# Side-chain swaps in a nanobody against a YCII-related protein

The target was a bacterial YCII-related domain-containing protein.

Target sequence: MQFLIFLYDATDAGAQERRARIRPDHLKRAEHFQHANHLLIGGALLNDAGDVIGSAAAIQFDTRAELDEWFNTDPYKLGNVWARMEVHNFRVAPHYNIQPIIKETH

Starting nanobody sequence: EVQLVESGGGLVQPGGSLTLSCAASGSDLSIEFMAWYRQAPGKKRELVAGIFESGVTVYMDSVKGRFTISRDNAKNSVYLQMNSLRAEDTAVYYCAAEDLTPSLKLYWGQGTLVTVSS

Backbone model:
Amino acid sequence: MQFLIFLYDATDAGAQERRARIRPDHLKRAEHFQHANHLLIGGALLNDAGDVIGSAAAIQFDTRAELDEWFNTDPYKLGNVWARMEVHNFRVAPHYNIQPIIKETH
Amino acid sequence: EVQLVESGGGLVQPGGSLTLSCAASGSDLSIEFMAWYRQAPGKKRELVAGIFESGVTVYMDSVKGRFTISRDNAKNSVYLQMNSLRAEDTAVYYCAAEDLTPSLKLYWGQGTLVTVSS
């Protein structure tokens, strides 16, 4: 199942500092999911001034429950960087050549 | 498999202190995140505090300034120092660990009871 997701940052005064502090751990985890073909594309959402206001991703899992577990265990969720997630069922256009999910074997 | 063993729960009076300990065991461990969750009767399990291998910590708002999480990466152990305990801190506390795998495996201990009562 493929999803298009939008993850909006908290807006309190400390939110940007928390994002910067947690970002290395978030990217480390995201790299593992990218290498397994779960995370198809990910990036920061920007406002018109170029400030980060959240994240967006195209992501695939076998079930919606696995997506929800991924979200609830992400460093940005655990560290209160992301305040909410908006989820859309998605279909990537055919010529992007999406590879199947790689399953951990150990 | 990761196996987690908690210890240190008990009965304390309000304003008291406890230290929870958890040791992770298994072959070829690469534990990126260790945490303490708690579950009070009739409530959902909630994150109390977490620590990444980097040493970065996260805390729920109600425990900031009272609880301190730390880890010993050489021992694959995590500790929760709980100070200024309150009645609302009464819960079963669970150790959790995440191994870096694409299959989202969060491992859980069996839980240790903390009771704060006068």

All structures here were computed rather than measured, so every effect on binding is a prediction.

## 1. V to L at position 56

The binder's V56, in CDR2, only grazed target residues R21, I22 and D25. Leucine was predicted to diminish binding sharply, leaving the starting design as the baseline. The candidate could not be placed reliably on the target, and valine's light contacts did not explain so large a loss.

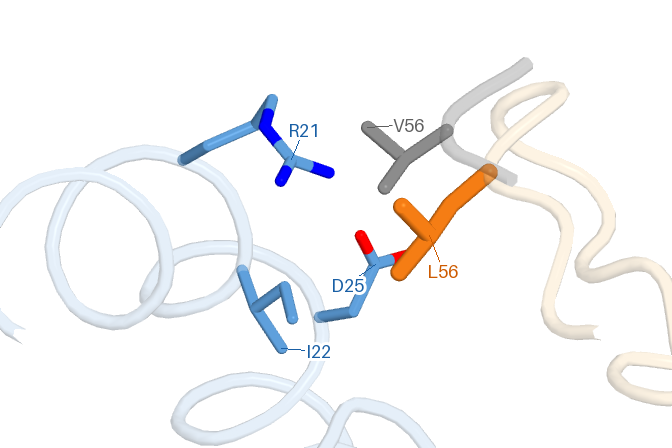
The V to L swap at position 56, with the old side chain gray, the new one orange and target residues R21, I22 and D25 blue. Dashes in these pictures mark polar contacts in a single prediction; the description keeps to bonds found in a majority of the models.

## 2. S to A at position 103

In CDR3, S103 brushed the target's E104. Predicted binding was essentially unchanged, and the swap was not kept. Alanine made the same faint contact, suggesting that the serine hydroxyl contributed little.

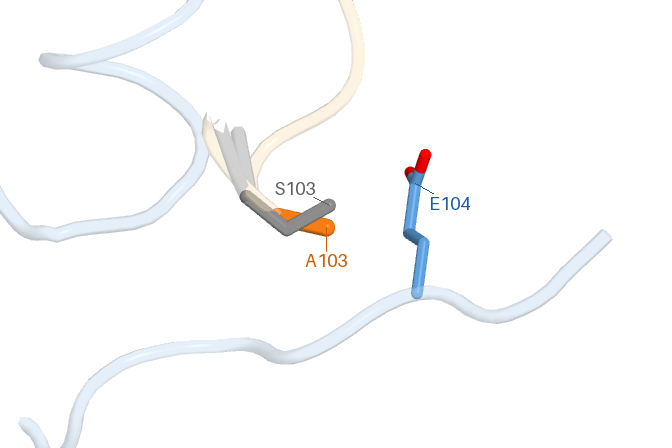
The S to A swap at position 103, beside target E104.

## 3. F to V at position 52, T to A at 57, V to Y at 58

Three CDR2 residues changed together. F52 had rested against target D25 and P75, T57 had formed a backbone hydrogen bond with target R21, and V58 had sat against target L78 and G79. The combination was predicted to diminish binding greatly. No dependable complex emerged, and this candidate alone could not show which swap was responsible.

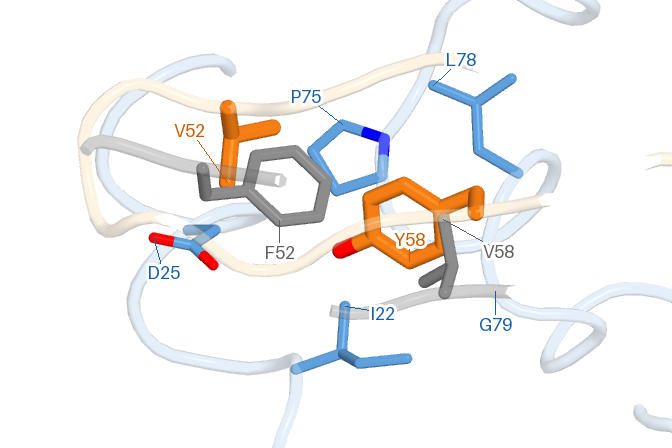
The swaps V to Y at position 58 and F to V at 52, with target I22, D25, P75, L78 and G79.

## 4. F to V at position 52

This candidate changed only the binder's F52, whose ring lay against target D25 and P75. A steep drop in binding was predicted, with no trustworthy bound arrangement. This swap was thus damaging by itself, probably because valine was too short to cover the surface that the ring had covered.

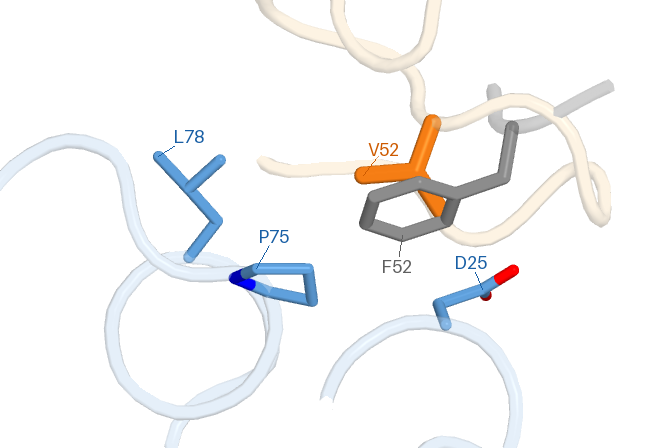
The F to V swap at position 52, near target D25, P75 and L78.

## 5. V to A at position 58

The binder's V58 met L78 and G79 on a target helix. Alanine was predicted to diminish binding severely, and the nanobody's placement became uncertain. Removing two methyl groups likely left too little nonpolar surface to meet the target's leucine.

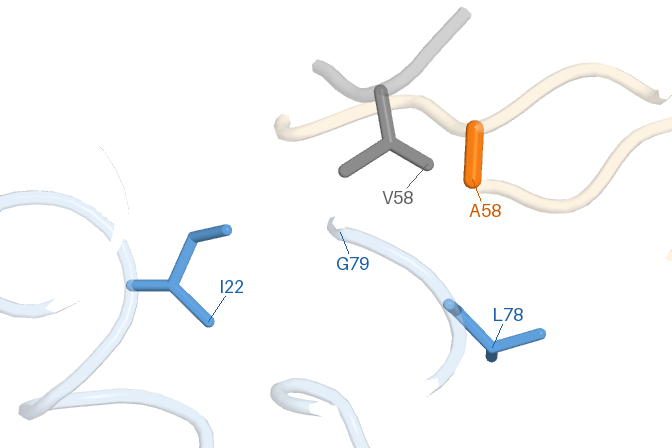
The V to A swap at position 58, with target I22, L78 and G79.

## 6. F to Y at position 33

The binder's F33, in CDR1, also leaned on target L78. Tyrosine was predicted to diminish binding and was set aside. Its contacts could not be established, but the added hydroxyl may have been costly to bury beside a leucine, whose side chain offers no hydrogen bond.

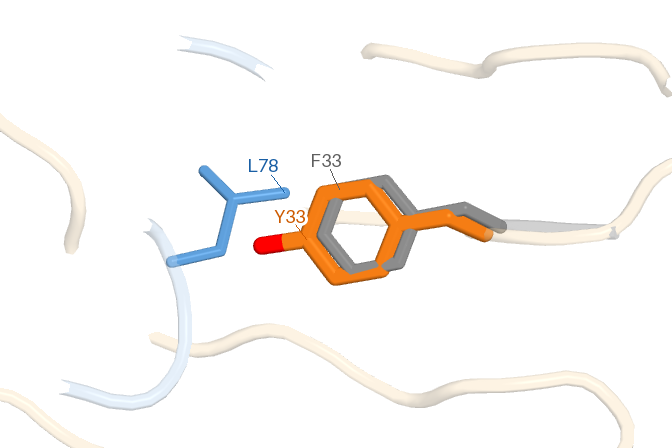
The F to Y swap at binder position 33, next to target L78.

## 7. V to I at position 58

This swap added one carbon to V58, the CDR2 residue touching target L78 and G79. It was predicted to boost binding, and the candidate became the baseline. I58 touched the same two residues. Isoleucine retains valine's branch next to the backbone, so it plausibly filled the site a little more fully with a similar shape.

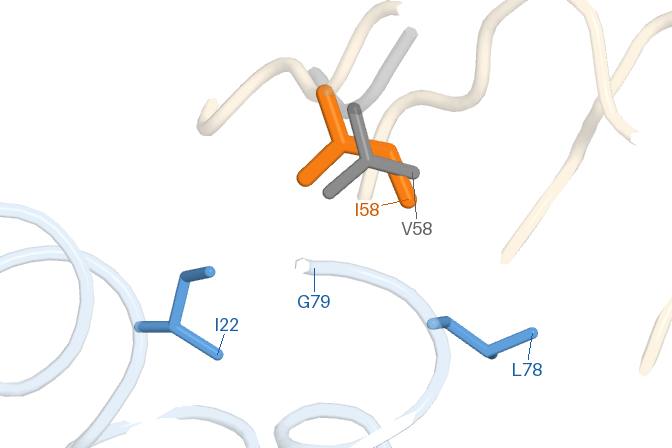
The V to I swap at position 58, with target I22, L78 and G79.

## 8. I to M at position 58

The baseline's I58, lying against target L78 and G79, gave way to an unbranched side chain of similar size. Methionine was predicted to diminish binding heavily, so isoleucine stayed. No reliable structure showed why, but the alanine and methionine results together suggested that the site favored a compact, branched shape.

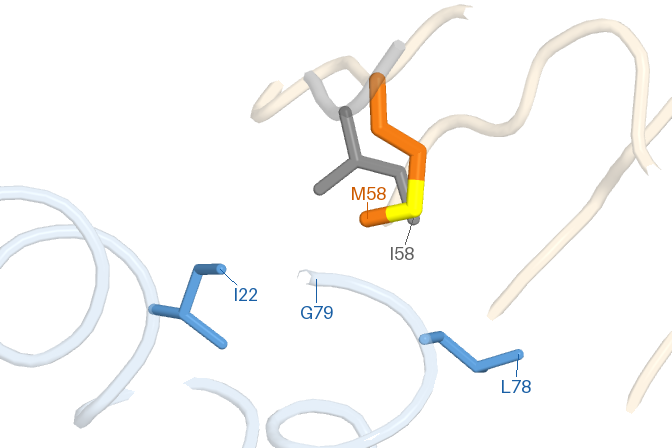
The I to M swap at position 58, near target I22, L78 and G79.

## 9. S to P at position 54

S54 in CDR2 formed a hydrogen bond with target D25. With proline there, predicted binding fell far below the baseline, and the bound position was unresolved. Proline has no hydrogen bond donor and restricts the backbone, so it may have both removed the bond and distorted the loop.

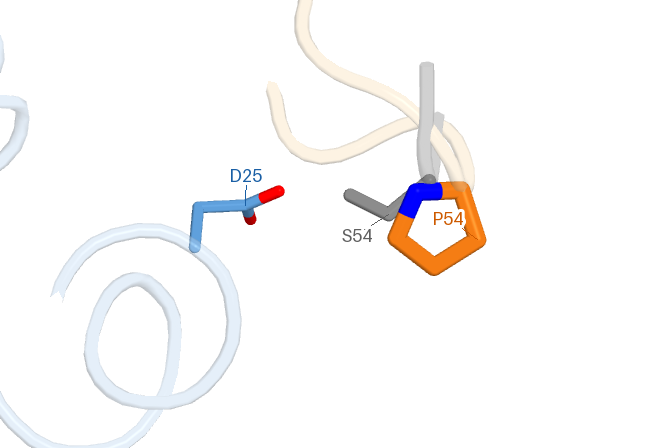
The S to P swap at position 54, laid onto the earlier design's pose beside target D25.

## 10. L to P at position 104

The binder's L104, in CDR3, nestled among target F33, E66, E69 and W70. Proline was predicted to boost binding, and it joined I58 in the baseline.

P104 contacted target F33, F61, E69 and W70. Nearby, the binder's E98 gained a hydrogen bond to target T73, while its T101 and P102 gained backbone hydrogen bonds to target H32 and H38, respectively. P102 also lost contact with target F33 and A36. The new proline ring probably suited its aromatic neighbors and may have steadied the loop in a useful shape.

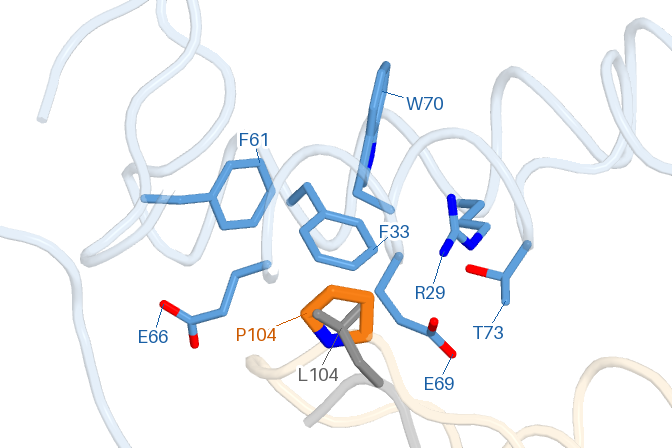
The L to P swap at binder position 104, among target R29, F33, F61, E66, E69, W70 and T73.

## 11. K to Y at position 105

K105 in CDR3 made only glancing contact with target E69. Tyrosine left predicted binding about level, so the baseline kept lysine.

Y105 lay against target E66 and E69, and the binder's L47, E98 and T101 gained contacts with target L78, R29 and E104, respectively. However, the hydrogen bonds from E98 to target T73 and from T101 to target H32 disappeared. Gains and losses may have canceled out.

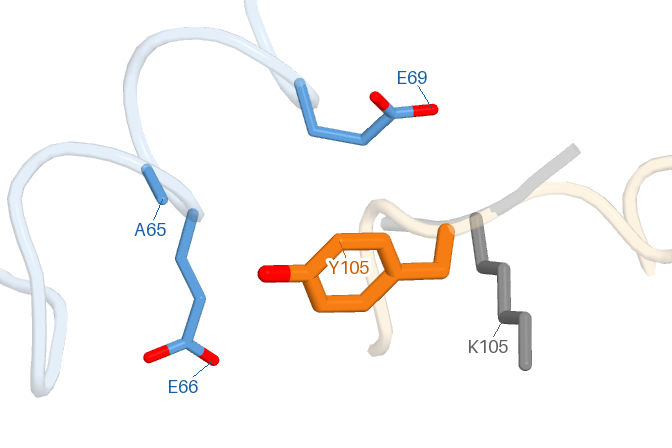
The K to Y swap at position 105, with target A65, E66 and E69.

## 12. I to V at position 58, L to D at 100, K to Y at 105

In the baseline, I58 touched target L78 and G79, L100 in CDR3 rested on target H32, and K105 skimmed target E69. Together, the swaps were predicted to boost binding greatly, and all three were carried forward alongside P104.

V58 and D100 kept their predecessors' partners, while Y105 settled against target E66 and E69. The binder's E32 gained close contact and a hydrogen bond with target H32, and framework residue L47 met target L78. The three hydrogen bonds acquired in candidate 10 were lost. Aspartate may have suited the basic target helix bearing K28, R29 and H32, but it was never tested alone, so the gain belonged to the combination.

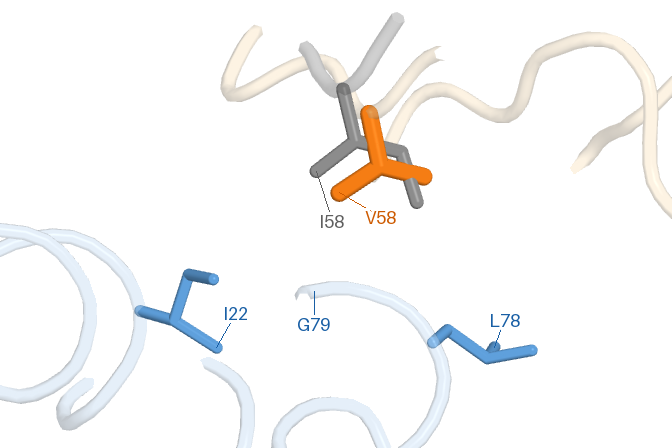
The I to V swap at position 58, with target I22, L78 and G79.

## 13. L to F at position 29

The binder's L29, in CDR1, had no consistent contact with the target. Phenylalanine made no appreciable difference to predicted binding and was not retained. It reached H106, the target's last residue, where a possibly mobile chain end may have offered little to grip.

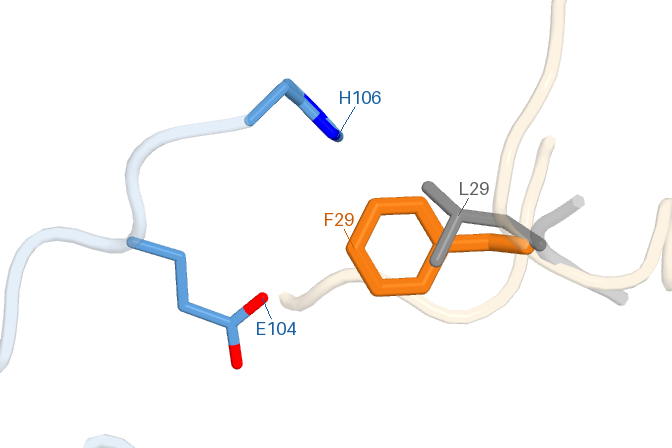
The L to F swap at binder position 29, near target E104 and H106.

## 14. Y to K at position 105

This swap restored lysine in place of the binder's Y105, which lay along target E66 and E69. It was predicted to diminish binding sharply, so tyrosine remained.

K105 found no lasting partner despite the nearby glutamates. The binder's D100 gained a hydrogen bond to target H32, but its E32 lost hold of that histidine and sat near the like-charged target D25. Its P102 also lost contact with target F33. Tyrosine thus mattered alongside V58 and D100, though it had been neutral alongside I58 and L100. Its ring may have supported an arrangement that depended on those other positions.

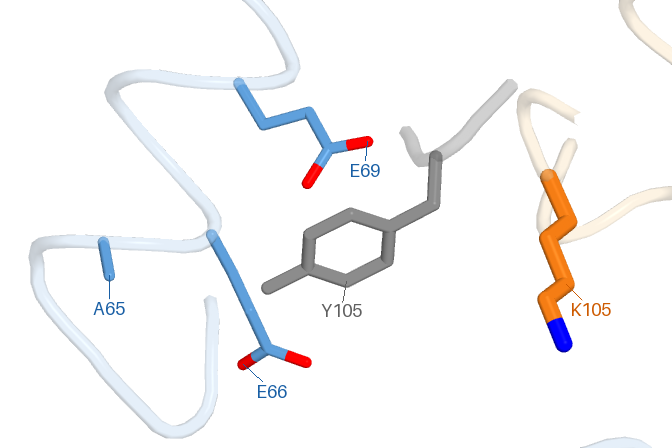
The Y to K swap at position 105, beside target A65, E66 and E69.

## 15. V to F at position 56

An aromatic ring replaced V56, the CDR2 residue lightly touching target R21, I22 and D25. The swap was predicted to diminish binding, and the baseline stood.

F56 pressed against target R21 and I22, but the binder's T57 lost its backbone hydrogen bond to R21. Contacts from binder V58 to target G79 and from binder P104 to target F33 also vanished. Larger residues here may have displaced their neighbors, although size alone could not explain why leucine had cost more on the starting design.

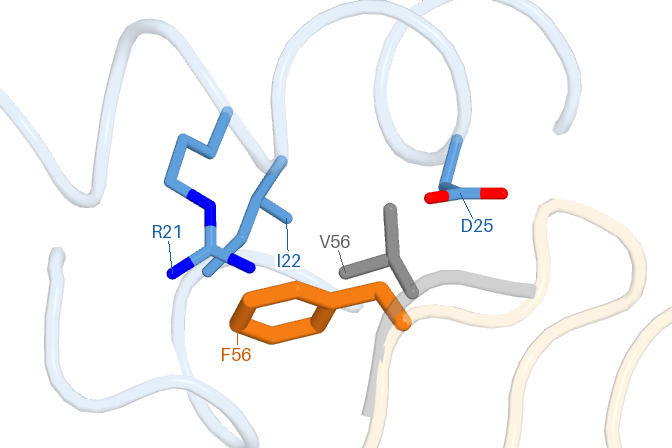
The V to F swap at position 56, with target R21, I22 and D25.

## 16. E to V at position 98

E98 in CDR3 lay against target R29 and formed a salt bridge with it. A large loss of binding was predicted for valine, which was not adopted.

V98 touched target T73 and L78 instead. The binder's F52 added contacts with target I22 and L78, and its D100 formed a salt bridge with target K28. Meanwhile, its E32 lost both contact and salt bridge with K28, along with the hydrogen bond to target H32. The added contacts apparently could not replace the original charge pairing.

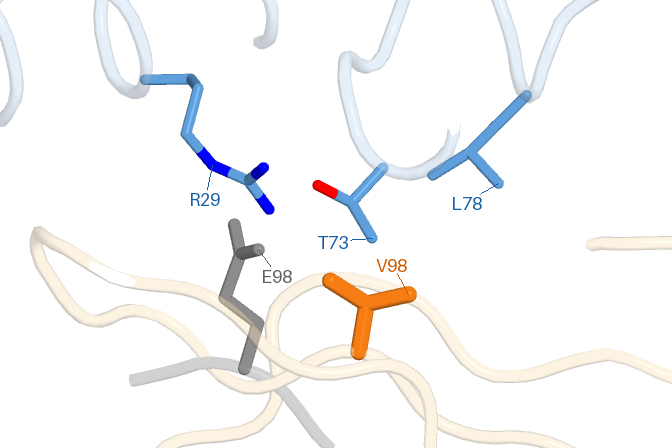
The E to V swap at position 98, among target R29, T73 and L78.

## 17. E to D at position 53, S to H at 54, P to N at 104

The binder's E53 had a salt bridge to target K28, and its S54 had a hydrogen bond to target D25. Its P104 touched target F33, E66, E69 and W70, with a backbone hydrogen bond to T73. These swaps were predicted to diminish binding severely, and no credible complex resulted. A shorter acid, a bulkier residue at 54 and the missing proline ring could each have contributed, but their effects were inseparable.

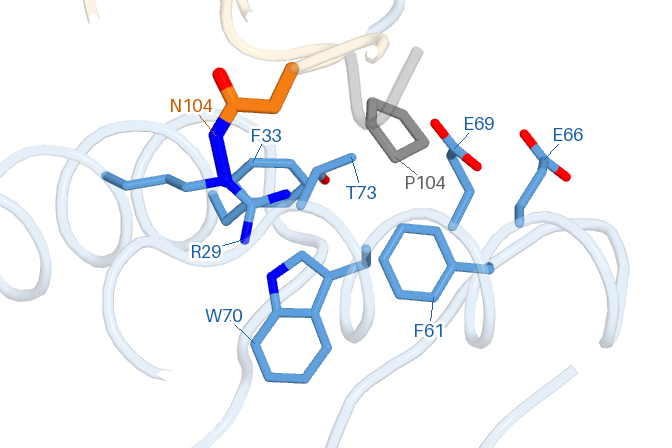
The P to N swap at binder position 104, with target R29, F33, F61, E66, E69, W70 and T73.

## 18. L to K at position 29, S to K at 54, Y to F at 105

In the baseline, L29 had no regular target partner, S54 was hydrogen bonded to target D25, and Y105 rested on target E66 and E69. Predicted binding dropped steeply, and none of the swaps was kept. The new contacts were too uncertain to interpret. Losing S54 would fit candidates 9 and 17, but the other two swaps could not be ruled out.

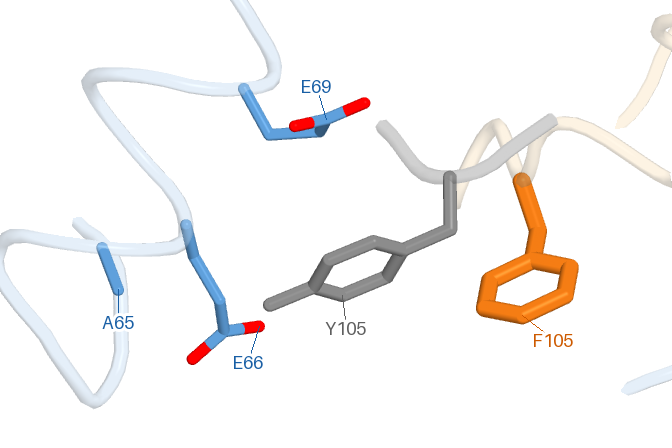
The Y to F swap at position 105, laid onto the earlier design's pose near target A65, E66 and E69.

## The final design and what the target favored

Candidate 12 was the best overall, with a confidently modeled interface and far better predicted binding than the start. It carried L to D at position 100, L to P at 104 and K to Y at 105, all in CDR3.

Final nanobody sequence: EVQLVESGGGLVQPGGSLTLSCAASGSDLSIEFMAWYRQAPGKKRELVAGIFESGVTVYMDSVKGRFTISRDNAKNSVYLQMNSLRAEDTAVYYCAAEDDTPSPYLYWGQGTLVTVSS

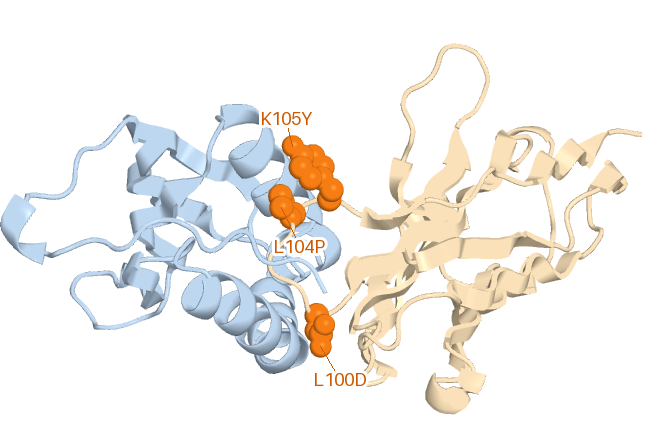
The final complex, with the target pale blue, the binder pale orange and side chains that differ from the start as orange spheres.

The predictions favored acidic binder residues facing the target's basic helix: E32 and E53 at target K28, and E98 at target R29. The binder's D100 sat by target H32, though it was supported only as part of a combination. Nearby, they favored a small hydrogen bond donor, binder S54, for target D25.

Around target P75, L78 and G79, the preference was for well-fitted nonpolar side chains: phenylalanine at binder positions 33 and 52, and valine or isoleucine at 58. Isoleucine did better in the only direct comparison, although the final design had valine. In CDR3, the predictions favored proline at 104 against target F33 and W70 and, in the final context, tyrosine at 105 along target E66 and E69.

On the binder, they argued against enlarging V56, shrinking F52, adding a hydroxyl to F33, placing alanine or methionine at 58, or giving up the polar contacts of S54 and E98. New contacts tended to bring no predicted benefit when they came with losses elsewhere, unless the whole arrangement improved, as it appeared to in candidates 10 and 12.